# An antibody Fv against a bacterial PIN domain

The target is a bacterial PIN domain-containing protein. Its site is largely helical, mixing exposed hydrophobic side chains with acidic ones, and is bordered by polar loops. The binder is an antibody Fv with a heavy chain (HC) and a light chain (LC), each numbered sequentially. Every structure and binding outcome here comes from computation rather than experiment.

Target sequence: MSKYQIVVDTNVFVTALRSQYGASYKLFSLIDKDIYQLNISVPLVLEYEAVAKRMIDKILLNEEEVDNILNFVIQNSNRWEIYYLWRPQLKDPCDDMVLELAITAACNYIVTYNINDFKGIEGFGIEAITPKAFLKLIGEL

Starting design: VH: EVQLQQSGAELVKPGASVKLSCTASGFTITDHFMHWVKQRPEQGLEWIGRINAKDGETKYDPKFQGKATITADTSSNTAYLQLSSLTSEDTAVYYCARGGTSGYWGQGTTLTVSS VL: DIVLTQSQKFMSTSVGDRVSVTCKASQNIFFLLAWYQQKPGQSPKALIYSATNRHSGVPDRFTGSGSGTDFTLTISNVQSEDLAEYFCQQSLNHPYTFGGGTKLEIK

A model of the two together, with the target as the first chain:
């Protein structure tokens, strides 16, 4: 049984920290079920940390708890170093970081709320998908 | 069908080493983290460590650092637990498991350390 | 290390009863708690993952609840085959740790 290879965009990670009732939270609750594999890079983890801590007053966690959940994500992810990729020409340079990782890790999906930010990625064999649509795809919603 | 088949019971003397095996079928171990758990009747379940079989990265509980070595052989789809410098405290049932909380456990291997 | 405390080592009940097994974590572990059942002479079997989600094939009389530090496994309409030891386990951080277990006896 193939395991889905995914990258999760920062907006999904931070949204998961804002509410336990949403699709983003549900997605992360399944990390140990072995139906998908999360892929990360150092820049992505640094962005997760920076955005979560900048929004600390709007999420359910204090800074120590953010550190704890980041460690959990890291410990359950495949880590990748990005050496020699020309940056794809997406509108947002931060989205290029996510796409470069997804290409390097041979991912099936980029899970994001901002589908339109990833227009044109189909040539890499990668699909942008919302958390809700991904949960439906894997039979969890 | 996902299965984890563990090697048979071992009776060994103090000071020796032993290598326990866990062979996977129905999935490829390089796609998963493989865990080892120790169980003694009065001390309960203890997580020993895990390996990411894709790249060989391991993590251990500090109390098993130096005692346990987890390896994987991708060609035989098998994870291993080696225990060194055996003492009576190592007498236990040892389980392999896939993916932490995913619910796929081997049948266990009984290790008895006795002089 | 994250300590998980199951305050009741033994519980006794009757067929048809409702029982609750508790697990308390030494720090916030969010939803990252699993429940296992181990029948005598068998390997552990996963019941609940991520605090509340039943693993495939687990009867719906098993219900997980809680988050943060306080977690509960509830068995409704207890059956004779529920004679087992029940363990909680956290997966927030290495080393993963288990509760001490709660042995459920059916009288």
């Amino acid at each position: 049984m193939s395991k889905y290879q995914i990258v999760v965009d920062t907006n999904v990670f931070v949204t998961a920290l804002r509410s336990q009732y949403g699709a983003s939270y549900k997605l992360f609750s399944l990390i140990d079920k072995d139906i998908y594999q999360l892929n990360i890079s150092v820049p992505l983890v640094l962005e997760y940390e920076a955005v979560a801590k900048r929004m600390i007053d709007k999420i359910l966690l204090n800074e120590e708890e953010v550190d704890n959940i980041l460690n959990f994500v890291i410990q359950n992810s495949n880590r990748w170093e990005i050496y020699y990729l020309w940056r794809p020409q997406l509108k947002d340079p931060c989205d290029d970081m996510v796409l470069e990782l997804a290409i390097t890790a041979a991912c099936n999906y980029i899970v994001t709320y901002n589908i339109n930010d990833f227009k044109g990625i189909e040539g890499f064999g990668i699909e942008a998908i919302t958390p809700k649509a991904f949960l439906k795809l894997i039979g969890e919603l | 069908e996902v299965q984890l088949q563990q090697s048979g019971a071992e009776l060994v003397k103090p000071g020796a080493s032993v290598k326990l095996s866990c062979t996977a079928s129905g999935f490829t171990i390089t796609d998963h983290f493989m865990h080892w758990v120790k169980q003694r009747p009065e001390q309960g379940l203890e997580w020993i460590g895990r390996i990411n079989a894709k790249d060989g990265e391991t993590k251990y509980d500090p109390k098993f650092q130096g005692k346990a070595t987890i390896t994987a052989d991708t060609s035989s789809n098998t994870a291993y637990l080696q225990l060194s410098s055996l003492t009576s405290e190592d007498t236990a049932v040892y389980y392999c498991a896939r993916g932490g909380t995913s619910g796929y456990w081997g049948q266990g291997t009984t290790l008895t350390v006795s002089s | 290390d994250i300590v998980l405390t199951q305050s009741q080592k033994f519980m006794s009940t009757s067929v048809g009863d409702r029982v609750s097994v508790t697990c308390k974590a030494s720090q916030n572990i969010f939803f990252l708690l699993a429940w296992y059942q181990q029948k005598p002479g068998q390997s552990p079997k996963a019941l609940i993952y991520s605090a509340t989600n039943r693993h495939s094939g687990v009867p719906d009389r098993f219900t997980g609840s809680g988050s943060g530090t306080d977690f509960t496994l509830t068995i409704s309409n207890v059956q004779s085959e529920d004679l087992a030891e029940y363990f909680c386990q956290q997966s927030l951080n290495h080393p993963y740790t288990f509760g001490g277990g709660t042995k459920l006896e059916i009288k």

Binder residues carry an HC or LC label, and unlabelled residues belong to the target. Each round modifies the best design so far.

## Round 1: HC N52D

In the HC N52D variant, the predicted interaction with the target is greatly weakened. HC Asn52, in CDR-H2, hydrogen bonds to Asn78, whereas the variant cannot be placed reliably. Aspartate keeps the shape but replaces a hydrogen-bond donor with a negative charge, which may suit this contact poorly. The mutation is dropped.

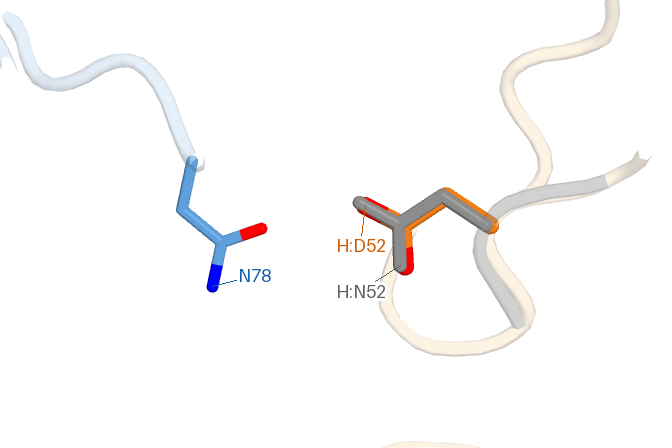
HC N52D overlaid on the earlier pose near Asn78, with the old side chain gray, the new one orange and target residues blue. Throughout, dashed lines are the polar contacts of just the one model drawn; the text follows the consensus of the predictions, so the two can differ.

## Round 2: LC N28H/F31L/L32M

Versus the best design so far, LC N28H/F31L/L32M is probably the weaker binder. In the original CDR-L1, LC Asn28 hydrogen bonds to Glu65, LC Phe31 lies against Tyr25, Phe28 and Ser29, and LC Leu32 meets Phe72. The variant's pose is uncertain. Losing an aromatic face could matter, but the three effects cannot be separated, and none of the mutations is kept.

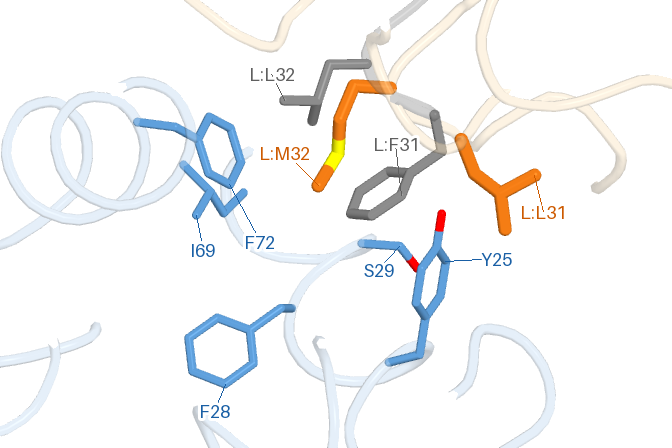
LC F31L and L32M with Tyr25, Phe28, Ser29, Ile69 and Phe72.

## Round 3: LC L92V

For binding the target, LC L92V is predicted to be detrimental. LC Leu92, in CDR-L3, rests against Asn68, and no dependable pose emerges with valine. The shorter side chain, branched close to the backbone, may fit this surface less well. Leucine stays.

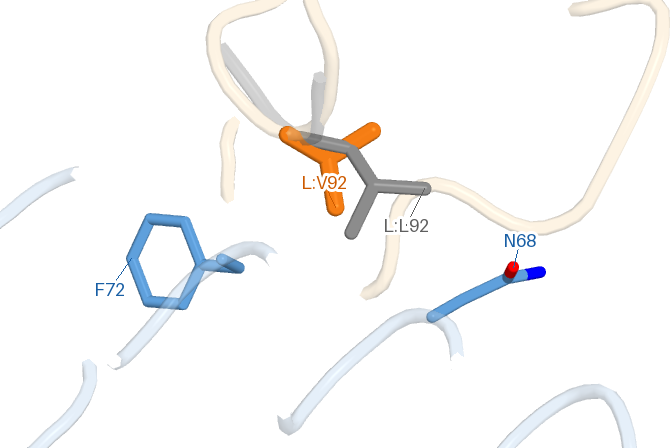
LC L92V overlaid on the earlier pose near Asn68 and Phe72.

## Round 4: LC L92I

With LC L92I, the modelled interaction is weakened. Isoleucine matches leucine in size and hydrophobicity, yet the contact with Asn68 gives way to an unresolved pose. Together with valine, this suggests that shape matters here, and leucine is again retained.

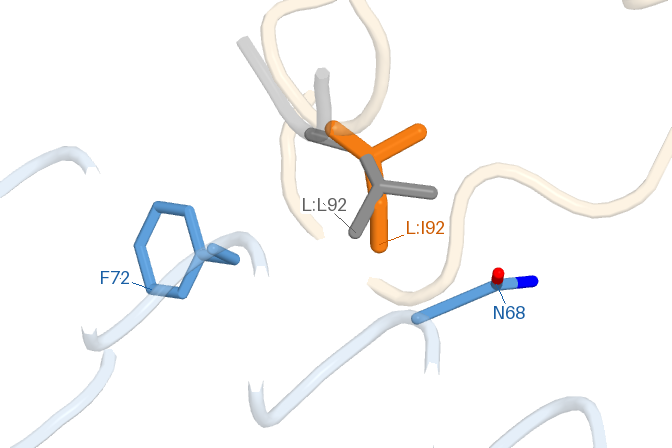
LC L92I overlaid on the earlier pose near Asn68 and Phe72.

## Round 5: HC R50Y with LC F30W/F31L

The variant combining HC R50Y with LC F30W/F31L is expected to bind less well than the best design so far. HC Arg50 only grazes Gln75, but LC Phe30 covers Leu61, Glu65 and Ile69, and LC Phe31 covers the patch around Phe28. The new placement is unreliable, and the set is discarded. LC F31L is shared with round 2, which casts suspicion on it without isolating it.

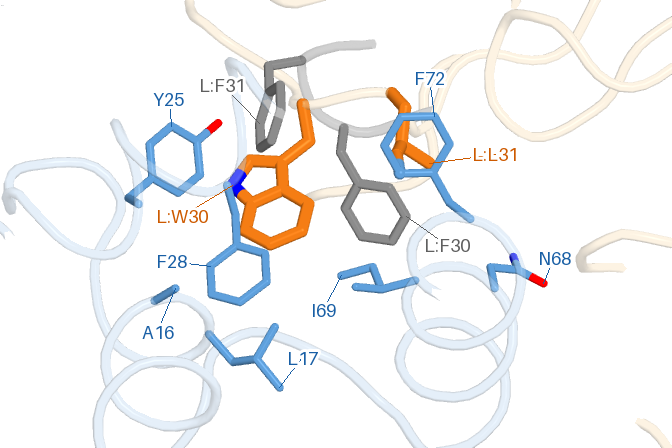
LC F30W and F31L with Ala16, Leu17, Tyr25, Phe28, Asn68, Ile69 and Phe72.

## Round 6: HC K54R

In terms of predicted binding, HC K54R is beneficial. HC Lys54, in CDR-H2, hardly reaches Asn78. Arginine lies against Asn78 and Trp80 and hydrogen bonds to the backbone of Arg79. Both side chains are positive, so the gain probably comes from the flat guanidinium group, which offers a broader surface and more donors. The mutation is carried forward.

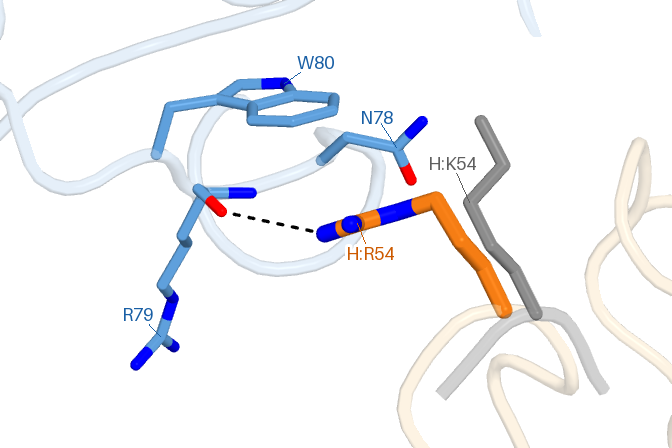
HC K54R with Asn78, Arg79 and Trp80.

## Round 7: LC F30Q

In the LC F30Q variant, the computed interaction is much weaker. The ring of LC Phe30 spans Leu61, Glu65 and Ile69, while glutamine leaves the binding mode undefined. A flexible polar side chain is presumably a poor cover for this partly hydrophobic surface. The mutation is rejected.

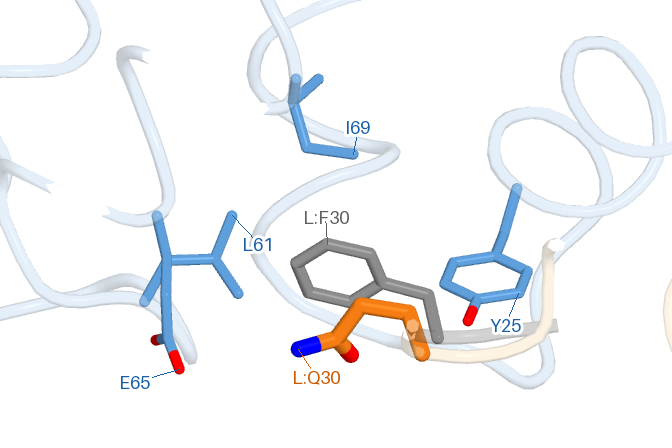
LC F30Q overlaid on the earlier pose near Tyr25, Leu61, Glu65 and Ile69.

## Round 8: LC L92F

Against the best design so far, LC L92F is probably a far weaker binder. Where leucine sits against Asn68, phenylalanine yields no trustworthy arrangement. Smaller, isomeric and larger replacements have all lost ground, consistent with a space that suits leucine's particular shape. Leucine remains.

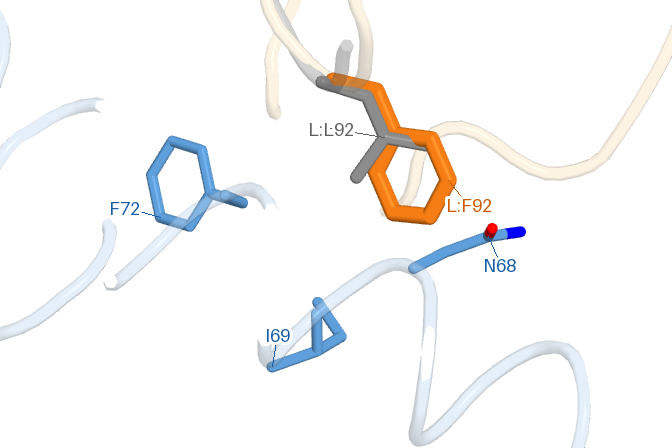
LC L92F overlaid on the earlier pose near Asn68, Ile69 and Phe72.

## Round 9: HC G100S

For target binding, HC G100S is predicted to help. HC Gly100, in CDR-H3, makes no lasting contact, whereas serine hydrogen bonds to Asp32. A small hydroxyl is a good partner for a carboxylate and demands little room, which plausibly explains the gain. The serine is kept.

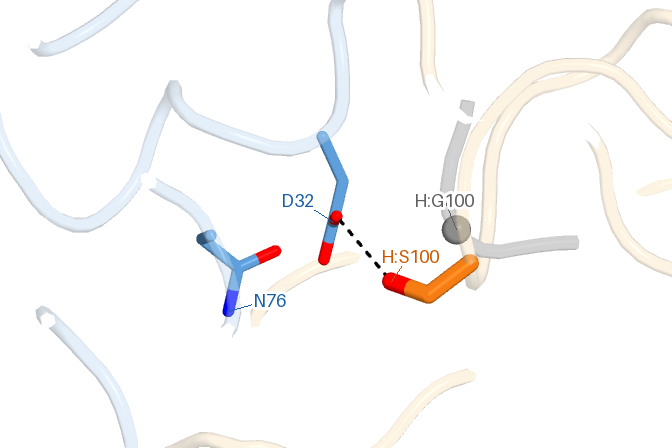
HC G100S with Asp32 and Asn76.

## Round 10: LC F30Y/N93Q/Y96N

With LC F30Y/N93Q/Y96N, the predicted interaction is strengthened. LC Tyr30 keeps a ring against Glu65 and Ile69, though the Leu61 contact is absent in this model. In CDR-L3, LC Asn93 by now only brushes Asn68, Asn71 and Gln75, and its glutamine replacement brushes just Gln75. LC Asn96 gives up the tyrosine's faint contacts with Gln75 and Asn76.

Elsewhere, HC Asp31 settles against Lys3, LC Ser91 hydrogen bonds to Asp32, and the LC Leu92 backbone bonds to Gln75. Packing is lost between LC Ser50 and Ser29 and between LC Leu92 and Asn68. The gain may reflect this resettling, and no single mutation can be credited. All three are carried forward.

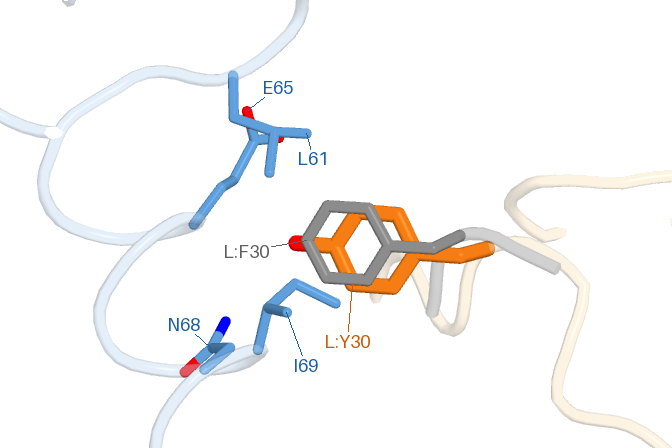
LC F30Y with Leu61, Glu65, Asn68 and Ile69.

## Round 11: HC T101A

Compared with the best design so far, HC T101A is likely the stronger binder. Threonine and alanine at this CDR-H3 position both rest against Asp32, while LC Leu92 gains contact with Phe72. The smaller side chain may let the surfaces seat better, although the local contacts do not establish a cause. The alanine is adopted.

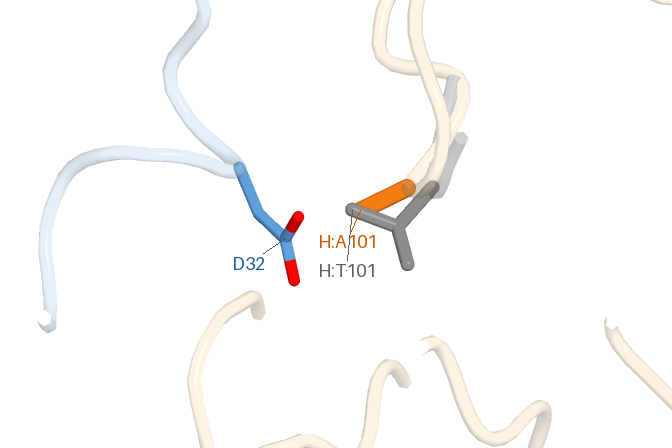
HC T101A with Asp32.

## Round 12: HC G99S with LC F31M/L92E

Together, HC G99S and LC F31M/L92E are predicted to be highly detrimental. HC Gly99 only skims Asp34, but the LC mutations remove the ring beside Tyr25 and Phe28 and put a charge in place of the leucine touching Phe72. Either could hurt, and with no settled pose the blame cannot be assigned. None is kept.

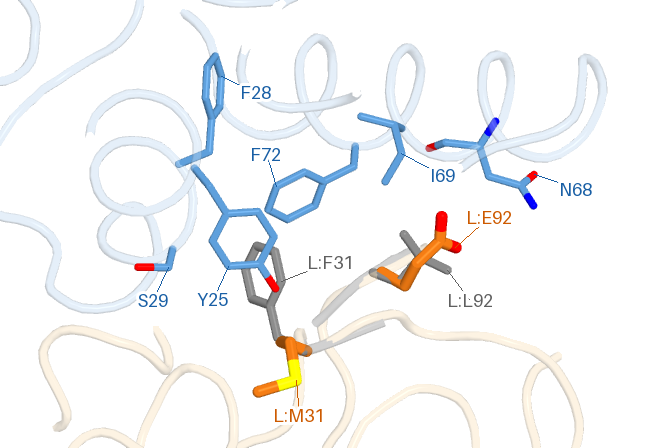
LC F31M and L92E overlaid on the earlier pose near Tyr25, Phe28, Ser29, Asn68, Ile69 and Phe72.

## Round 13: HC H32K with LC Y49N/S50H

In the variant carrying HC H32K and LC Y49N/S50H, the modelled interaction is sharply weakened. Beforehand, HC His32 in CDR-H1 touches Lys3 and hydrogen bonds to Asp34, framework residue LC Tyr49 lies against Leu30 and Lys33, and LC Ser50 in CDR-L2 bonds to the Ser29 backbone.

The variant binds in a different modelled orientation. HC Lys32 bonds to the Gln75 backbone, LC Asn49 scarcely meets Asp32, and LC His50 bonds to Asp32 and touches Phe72. These contacts apparently fail to repay those lost, and the set is dropped.

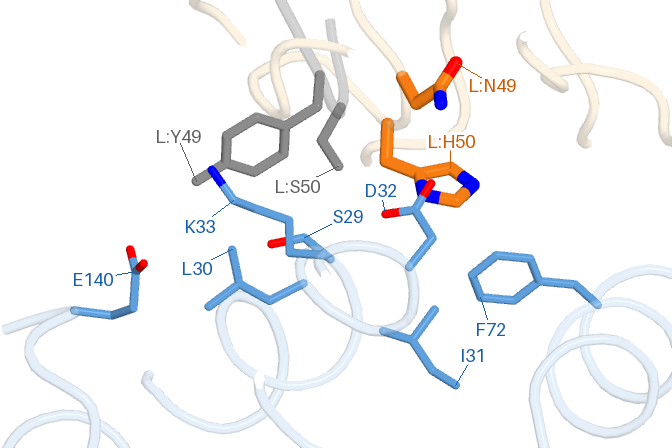
LC S50H and Y49N with Ser29, Leu30, Ile31, Asp32, Lys33, Phe72 and Glu140.

## Round 14: HC F33V with LC S50G/N53K

Relative to the best design so far, the variant with HC F33V and LC S50G/N53K probably binds far more weakly. It removes the ring of HC Phe33, in CDR-H1, from Asn76, changes the LC Ser50 that bonds to the Ser29 backbone, and adds a charge where LC Asn53 grazes Ser29. The resulting pose is too uncertain to apportion the loss. All three are discarded.

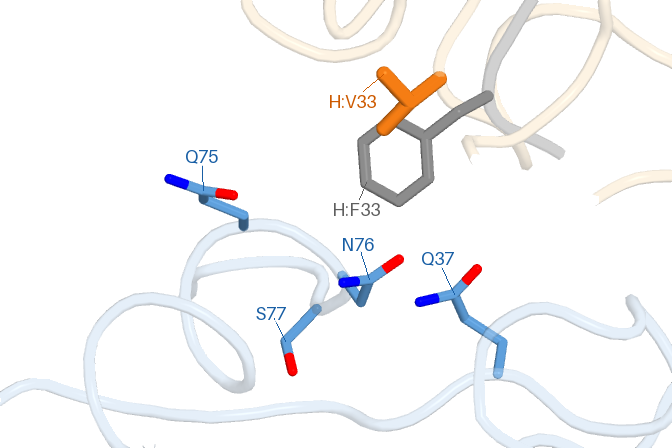
HC F33V with Gln37, Gln75, Asn76 and Ser77.

## Round 15: LC N53T

As far as predicted binding goes, LC N53T is unfavorable. LC Asn53, in CDR-L2, makes only a glancing contact with Ser29, and threonine makes no persistent one. So small a change in contacts does not readily explain the loss. Asparagine stays.

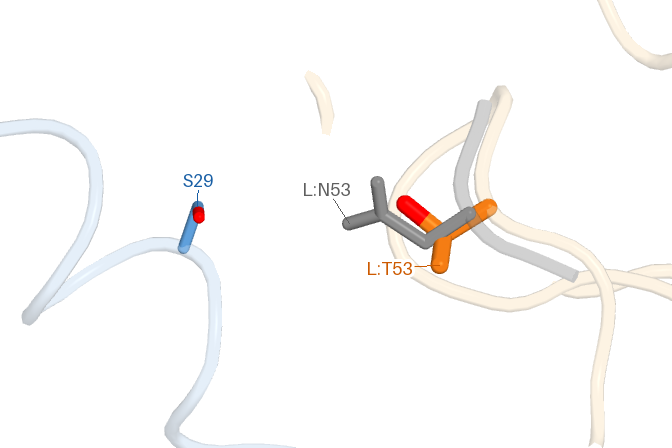
LC N53T with Ser29.

## The resulting design

The best design overall is that of round 11, carrying HC K54R/G100S/T101A and LC F30Y/N93Q/Y96N. It is predicted to bind far better than the starting design, with a confidently modelled interface.

Final design: VH: EVQLQQSGAELVKPGASVKLSCTASGFTITDHFMHWVKQRPEQGLEWIGRINARDGETKYDPKFQGKATITADTSSNTAYLQLSSLTSEDTAVYYCARGSASGYWGQGTTLTVSS VL: DIVLTQSQKFMSTSVGDRVSVTCKASQNIYFLLAWYQQKPGQSPKALIYSATNRHSGVPDRFTGSGSGTDFTLTISNVQSEDLAEYFCQQSLQHPNTFGGGTKLEIK

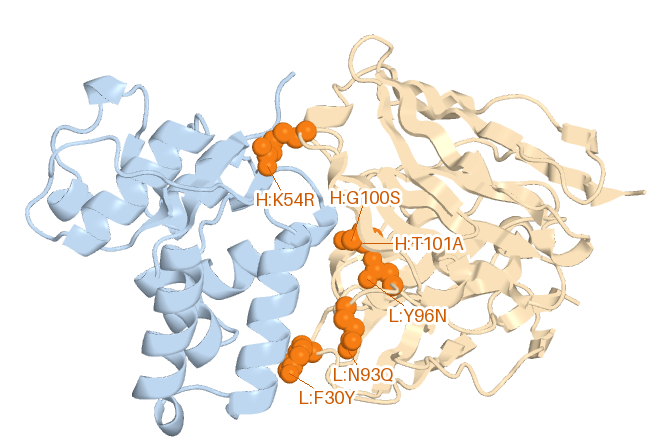
The final complex, with the target pale blue, the binder pale orange and side chains that differ from the start as orange spheres.

## What this target wants from a binder

On the helical surface, the predictions favor aromatic and aliphatic cover. A ring at LC 30 spans Leu61, Glu65 and Ile69 in the final model, LC Phe31 covers Tyr25 and Phe28, and LC Tyr49 meets Leu30 and Lys33. LC Leu32 and LC Leu92 share Phe72.

The acidic residues are best matched by hydrogen-bond donors and positive charge. Asp32 takes HC Ser100 and LC Ser91, with a small HC Ala101 alongside. Asp34 takes HC His32 and HC Arg98, and Glu65 takes LC Asn28. Along the stretch from Gln75 to Trp80, the models favor HC Asn52 and HC Arg54, accompanied by HC Phe33 on Asn76, a bond from HC Arg50 to the Gln75 backbone, and a salt bridge from HC Glu57 to Arg79.

The predictions disfavor aspartate at HC 52, glutamine at LC 30, threonine at LC 53 and every tested replacement of LC Leu92. Removing the rings at LC 31, LC 49 or HC 33 also looks risky, though those mutations appear only in combinations. The clearest predicted gains come from modest changes that add a hydrogen bond or trim bulk while preserving the hydrophobic contacts.